Interviewer: A phenylalanine sits beside a tryptophan on one strand of our target, a putative small protein, and the binder is a nanobody.

The target sequence is: MDINRNLSKEPESLFYYQPGDLVILKHAELNSPIMLVQEKVTRQFKQGGKICDMFKGMKCIWFDKNNVLQEAIFSTKDLQLYK

The starting nanobody is: EVQLVESGGGLVQPGGSLRLSCAASGFSLDDSVMAWFRQAPGKEREGVSGIFPRVGLPYYADSVKGRFTISSDNAKNTVYLQMNSLRPEDTAVYYCARYDLYSSSTSSILEFQYWGKGTLVTVSS

Structure prediction before any mutation:
Amino acid sequence: MDINRNLSKEPESLFYYQPGDLVILKHAELNSPIMLVQEKVTRQFKQGGKICDMFKGMKCIWFDKNNVLQEAIFSTKDLQLYK
Amino acid sequence: EVQLVESGGGLVQPGGSLRLSCAASGFSLDDSVMAWFRQAPGKEREGVSGIFPRVGLPYYADSVKGRFTISSDNAKNTVYLQMNSLRPEDTAVYYCARYDLYSSSTSSILEFQYWGKGTLVTVSS
């Protein structure tokens, strides 16, 4: 039994967005910018003496109200497809 | 070699229209964020409009929204800025710029890496 399980963490391989997908923030129905998914972000860690990859999130880019390019990394739980 | 060549600038009366073109070479628009910037004499360069050509998603500064339209023709590797209802305050040198989505930059600063030489737009009586 994994006693250190973070209940907010999704299984790493169940859901990803693809580079080029358009997404918005789920909880920001007020005025999320429409964002372009640029890449998947992972971080290496050691578990049981092996090097493993841990999914960190999706790097997204967008233009703000001043037409300045912005970036941030979001958990897939916070995103939804804009389409 | 990445090249961006702007054209379509000129002198126009207030209320008139111009269409700027940015002919791109040395890269694919699908791999890029493209944008138009402008700089008026004595002022800082400002963003005007941007586009993600792969998906056709446009963005506009509030000052030009509703008057300017950005578009891309990915087959011709060209980005356009249709400027309608021009005002004297739109007078500036307009620059096309590219951000390479797949650059292996060591910086986290999101700055456009490639710039054209600009095309002058003058809106005057």

How should we read what follows?

Designer: Every structure and outcome here is a prediction, with no binding measurement behind it. Residues are numbered sequentially along each chain, without an antibody scheme.

Interviewer: The first round combines V55->Y in the binder's CDR2 with Y99->R and F112->S in CDR3. What happens?

Designer: Predicted affinity is lower, so the start remains the running best. Neither version is placed reliably on the target, which leaves no contacts to explain the difference.

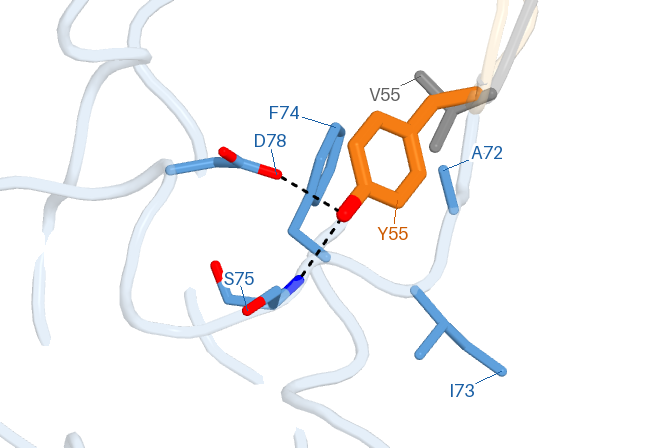
V55->Y near target residues I73, F74 and S75, with the old binder laid onto the new pose, the old side chain gray, the new one orange and the target blue. In every panel, a dashed line is a polar contact in that particular model; a bond that most other predictions lack is treated as absent in the text.

Interviewer: What about G50->N in CDR2?

Designer: The modelled interaction gets weaker, and glycine stays. The binding position is still too uncertain to say why.

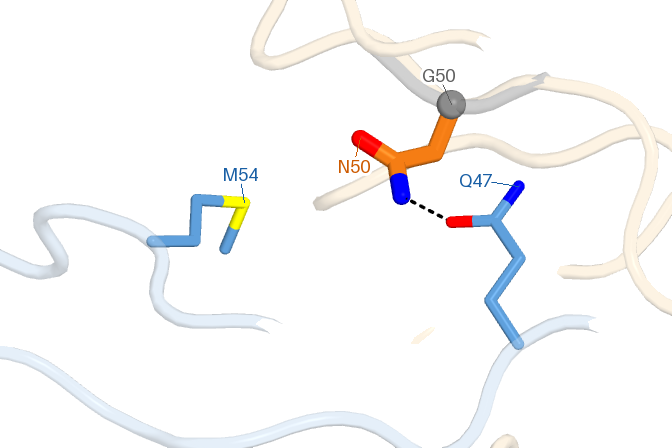
G50->N with target Q47 and M54, the old binder overlaid on the new pose.

Interviewer: And L110->Q in CDR3?

Designer: Predicted binding is improved, and this becomes the running best. The nanobody now settles into a credible position, with its Q110 against target V68. Glutamine may suit a partly exposed spot better than leucine, though there are no trustworthy earlier contacts to compare.

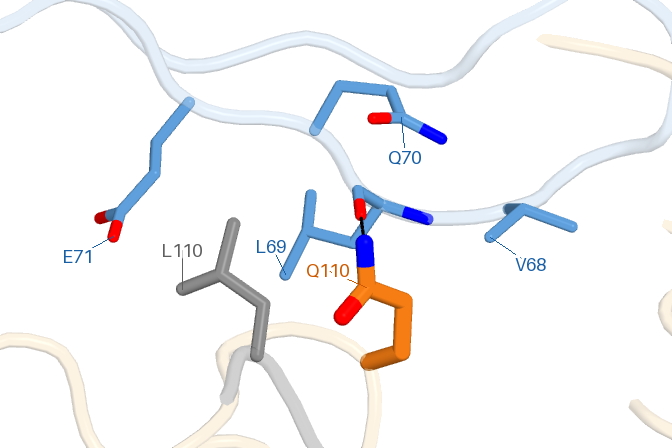
L110->Q alongside target V68, L69, Q70 and E71.

Interviewer: Next come L57->T and Y59->S in CDR2, with I109->N in CDR3.

Designer: Predicted affinity is far lower, and none is kept. In the running best, binder L57 rests on target I34. Binder Y59 hydrogen-bonds to that residue's backbone and lies against target W62 and F63, while binder I109 covers target L69, Q70 and E71. The mutant has no dependable pose. Losing so much nonpolar surface could be the cause, but this round cannot single out one mutation.

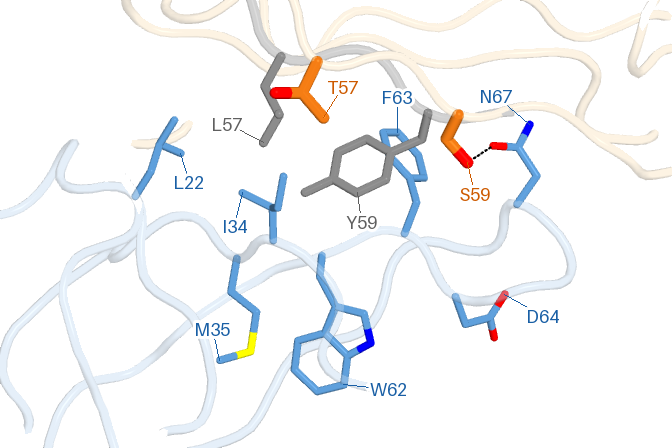
Y59->S and L57->T among target I34, W62, F63 and N67.

Interviewer: How does V55->A fare in CDR2?

Designer: It is predicted to be harmful, so valine stays. Binder V55 only grazes target G20 and L22, yet with alanine the placement becomes uncertain. Such light contacts hardly explain the loss.

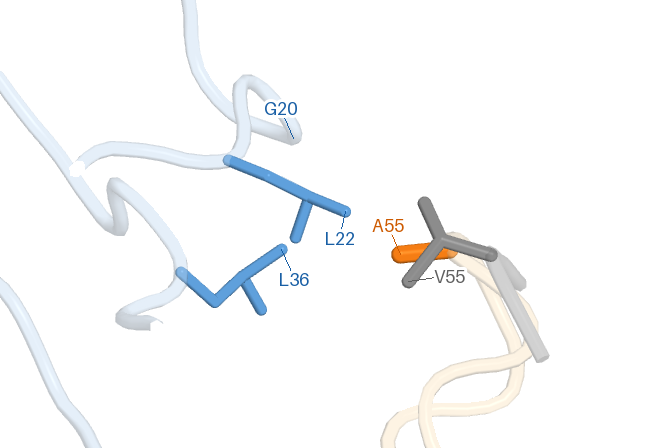
V55->A near target G20, L22 and L36.

Interviewer: G50->N comes up again, now with Q110 in the binder. What does it do?

Designer: It is predicted to destabilize the complex greatly and is dropped. The backbone of binder G50 hydrogen-bonds to target N67, and with asparagine no clear pose emerges. Since this mutation loses in both backgrounds, I suspect there is little room for its side chain.

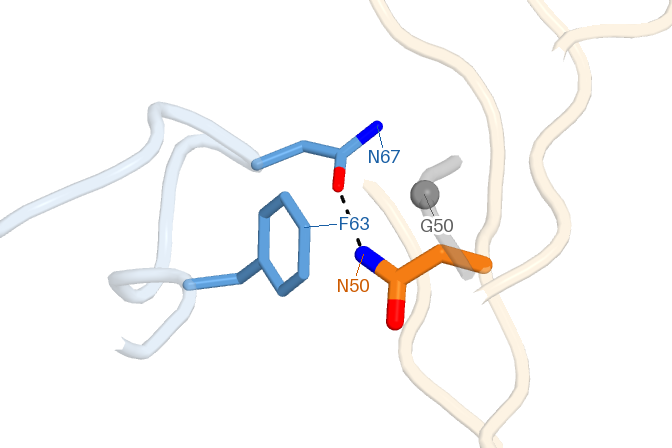
G50->N beside target F63 and N67.

Interviewer: What of R54->K in CDR2, with I109->Y and Q110->A in CDR3?

Designer: Predicted binding is reduced, and the running best stands. Binder R54 brushes target P19 and G20, whereas lysine finds no lasting partner. Tyrosine at 109 merely skims target E71, giving up the isoleucine's packing, and alanine at 110 meets target L69 and E71 instead of V68. Binder Y59 also comes away from target W62. Looser packing overall is a plausible cause.

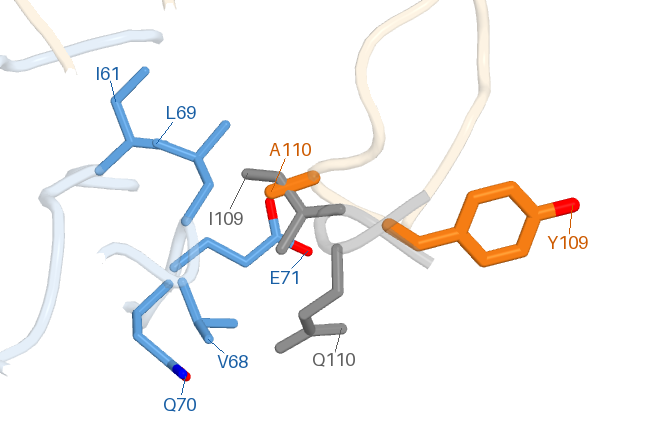
I109->Y and Q110->A with target I61 and V68 through E71.

Interviewer: And L57->Y alone?

Designer: Predicted binding is essentially unchanged, and leucine is retained. Either side chain leans on target I34, so this CDR2 position seems to accept a larger ring without profiting from it.

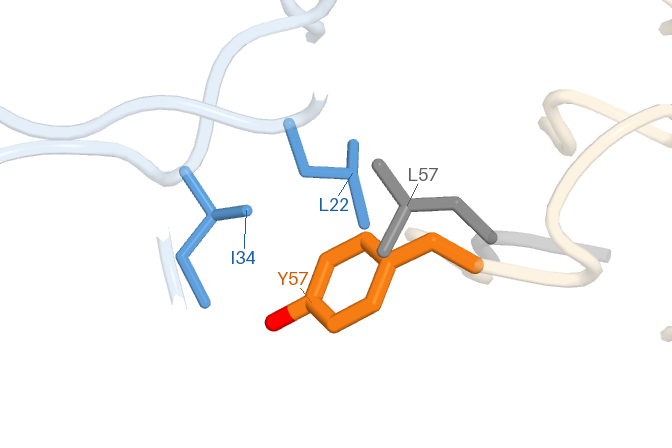
L57->Y next to target L22 and I34.

Interviewer: Then there is A35->S in CDR1, Y59->M in CDR2 and Y99->L in CDR3.

Designer: The modelled interaction gets weaker, so all are discarded. Beforehand, binder A35 touches target F63, binder Y59 engages target I34, W62 and F63, and binder Y99 sits on target L69. Together the mutations may disturb the fit to this hydrophobic patch, but the new pose is too uncertain to show how.

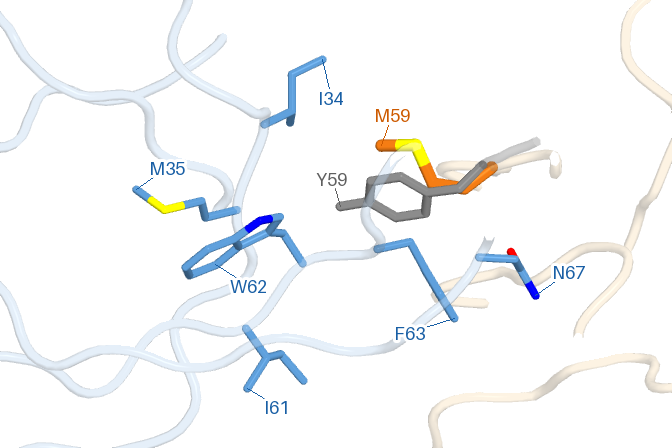
Y59->M amid target I34, W62, F63 and N67.

Interviewer: What does Y59->S do by itself?

Designer: Predicted affinity is higher, and S59 joins Q110 in the running best. Serine gives up the tyrosine's contacts with target I34 and W62, stays against F63 and hydrogen-bonds to N67. Binder R54 and Y102 gain packing on target G20 and P19, respectively. Meanwhile, binder A35 leaves target F63, and the backbones of binder S49 and G50 release target N67.

A small hydroxyl side chain apparently takes over the bond to that asparagine and lets the binder resettle. The earlier loss involving this serine therefore probably comes from L57->T, I109->N or the combination.

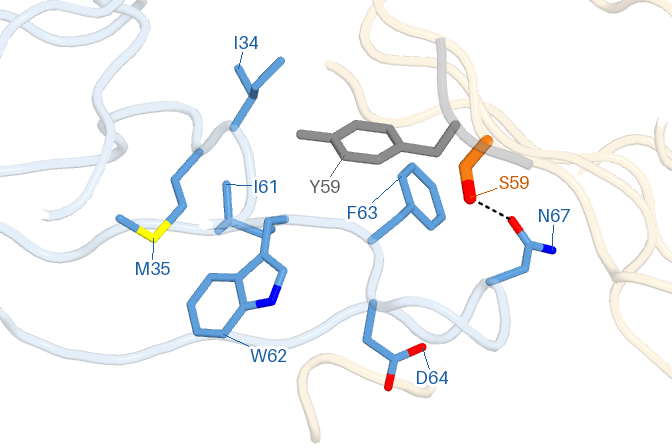
Y59->S with target I34, W62, F63 and N67.

Interviewer: How about F52->Y, also in CDR2?

Designer: Predicted binding is sharply reduced, and phenylalanine stays. Binder F52 nestles among target L36, I61, W62, F63 and L69, while the tyrosine version cannot be placed with confidence. The added hydroxyl probably lacks room or a hydrogen-bond partner in these greasy surroundings.

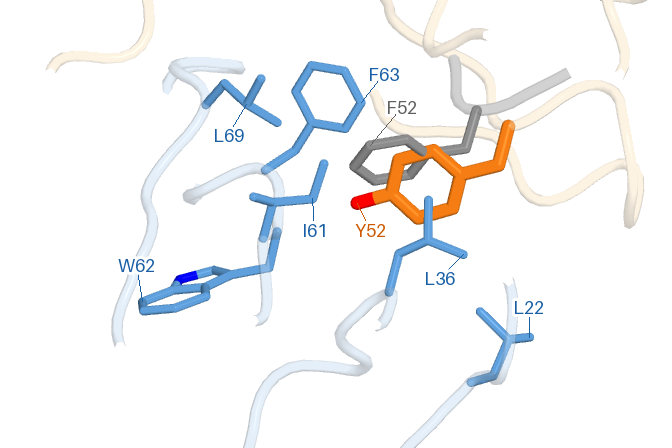
F52->Y among target L36, I61, W62, F63 and L69.

Interviewer: And V33->I in CDR1?

Designer: That is predicted to destabilize the complex, so valine remains. Isoleucine keeps the contacts with target F63 and L69 and adds I61. Backbone bonds to target N67 return, and binder D62 gains one with target K65. However, binder F52 loses its packing against target I61, W62 and L69. The extra carbon seems to displace that ring, at a cost the new contacts do not repay.

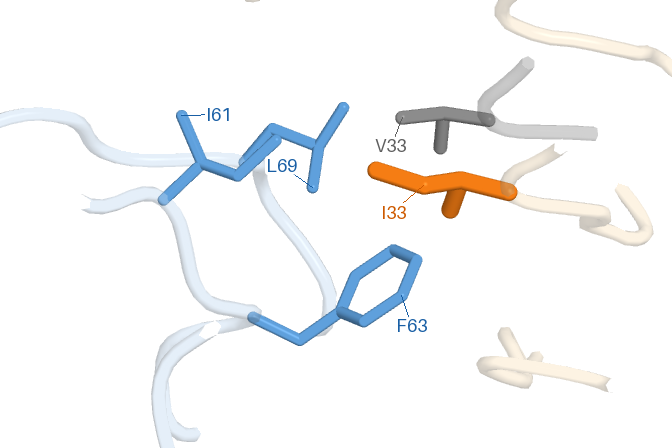
V33->I facing target I61, F63 and L69.

Interviewer: What follows from L101->T, I109->S and F112->W, all in CDR3?

Designer: Predicted affinity is lower, and the set is dropped. Threonine at 101 preserves the backbone bond to target Q38 but loses the leucine's packing on L36, Q38 and I61. Serine at 109 holds none of the isoleucine's contacts with target I61, L69 and E71. Tryptophan at 112 reaches target F63 as well as L69, which apparently fails to compensate.

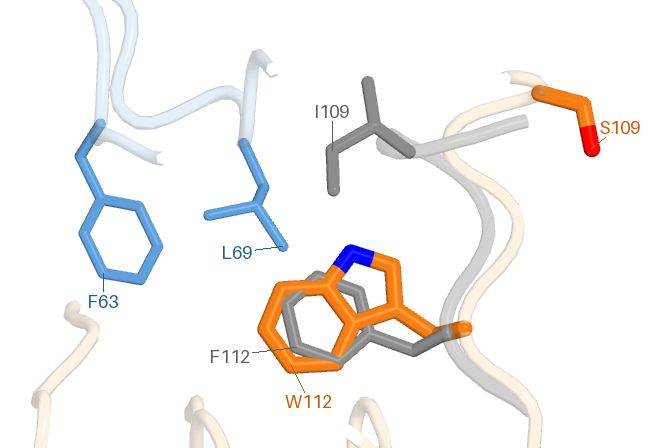
I109->S and F112->W with target F63 and L69, the old binder overlaid on the new pose.

Interviewer: In the same loop, what about L101->R, Q110->H and F112->L?

Designer: Together they are predicted to be harmful, and the running best holds. Arginine at 101 keeps only the backbone bond to target Q38. Binder positions 110 and 112 lose hold of target V68 and L69, respectively. Backbone bonds to target N67 reappear, but packing on P19 and G20 goes. Lost packing is again the likely cause, with no single mutation isolated.

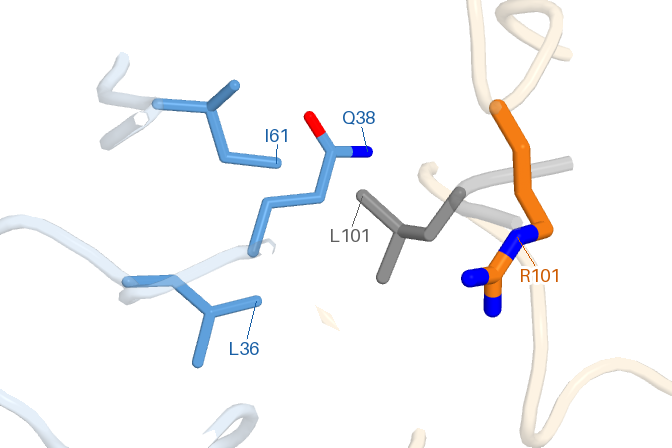
L101->R near target L36, Q38 and I61.

Interviewer: And Y99->W in CDR3?

Designer: The modelled interaction gets much weaker, so tyrosine stays. Both rings lie against target L69, and the contacts do not explain the drop.

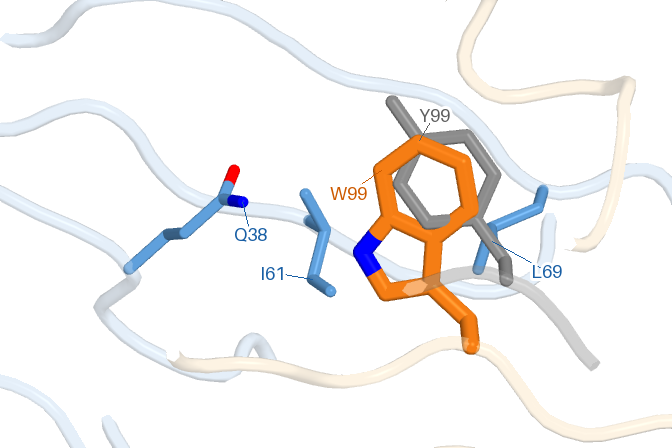
Y99->W beside target Q38, I61 and L69.

Interviewer: What do Y102->S, S108->G and I109->T do in CDR3?

Designer: They are predicted to stabilize the complex and are carried forward. Binder position 102 lets go of target P19. Glycine at 108 makes a backbone-to-backbone hydrogen bond with target E71, where serine had no stable contact. Threonine at 109 trades packing on target I61, L69 and E71 for backbone and side-chain bonds to Q70.

In addition, binder Q110 pairs backbones with target L69, binder S105 bonds to target E71, and binder Y99 reaches target I61. The loop appears to line up along the target strand, perhaps aided by glycine's flexibility and threonine's liking for extended backbones. The credit belongs to the group.

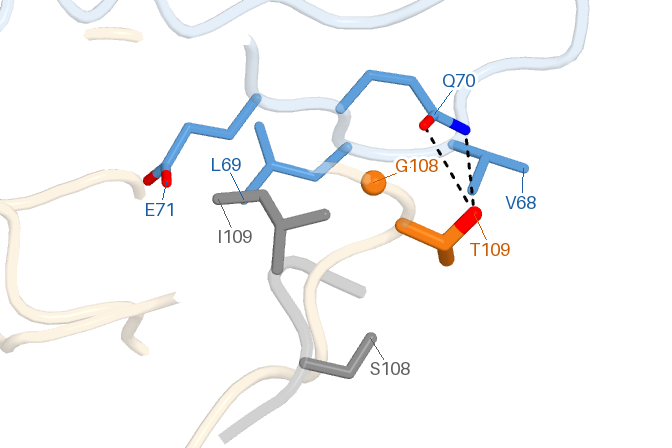
I109->T and S108->G along target V68 through E71, the old binder overlaid on the new pose.

Interviewer: Which design is best overall?

Designer: The one carrying Y59->S, Y102->S, S108->G, I109->T and L110->Q. Its predicted affinity is far higher than the start's, although confidence in the modelled interface is only moderate.

Its sequence is: EVQLVESGGGLVQPGGSLRLSCAASGFSLDDSVMAWFRQAPGKEREGVSGIFPRVGLPSYADSVKGRFTISSDNAKNTVYLQMNSLRPEDTAVYYCARYDLSSSSTSGTQEFQYWGKGTLVTVSS

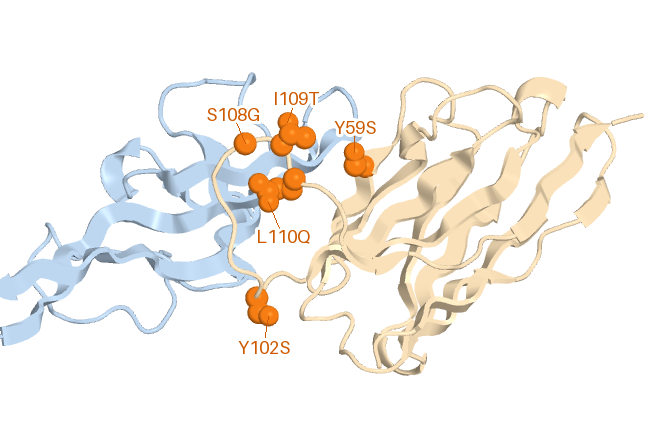
The whole final complex, with the target pale blue, the binder pale orange and side chains that differ from the start as orange spheres.

Interviewer: So what does this target want from a binder?

Designer: The predictions favor a close nonpolar fit over target L36, I61, W62, F63 and L69. Binder F52 lies at the centre, supported by V33, V55, Y99, L101 and F112, while leucine or tyrosine at 57 covers target I34.

Around that core, they favor well-placed hydrogen bonds: a small serine at binder position 59 for target N67, and binder G108, T109 and Q110 running along target L69 to E71.

They disfavor a hydroxyl on the binder's ring at 52, extra bulk at 33 or 99, asparagine at 50 and alanine at 55. Combinations that strip packing from CDR3 also fare poorly in the predictions, except where the loop gains hydrogen bonds along the target strand in return.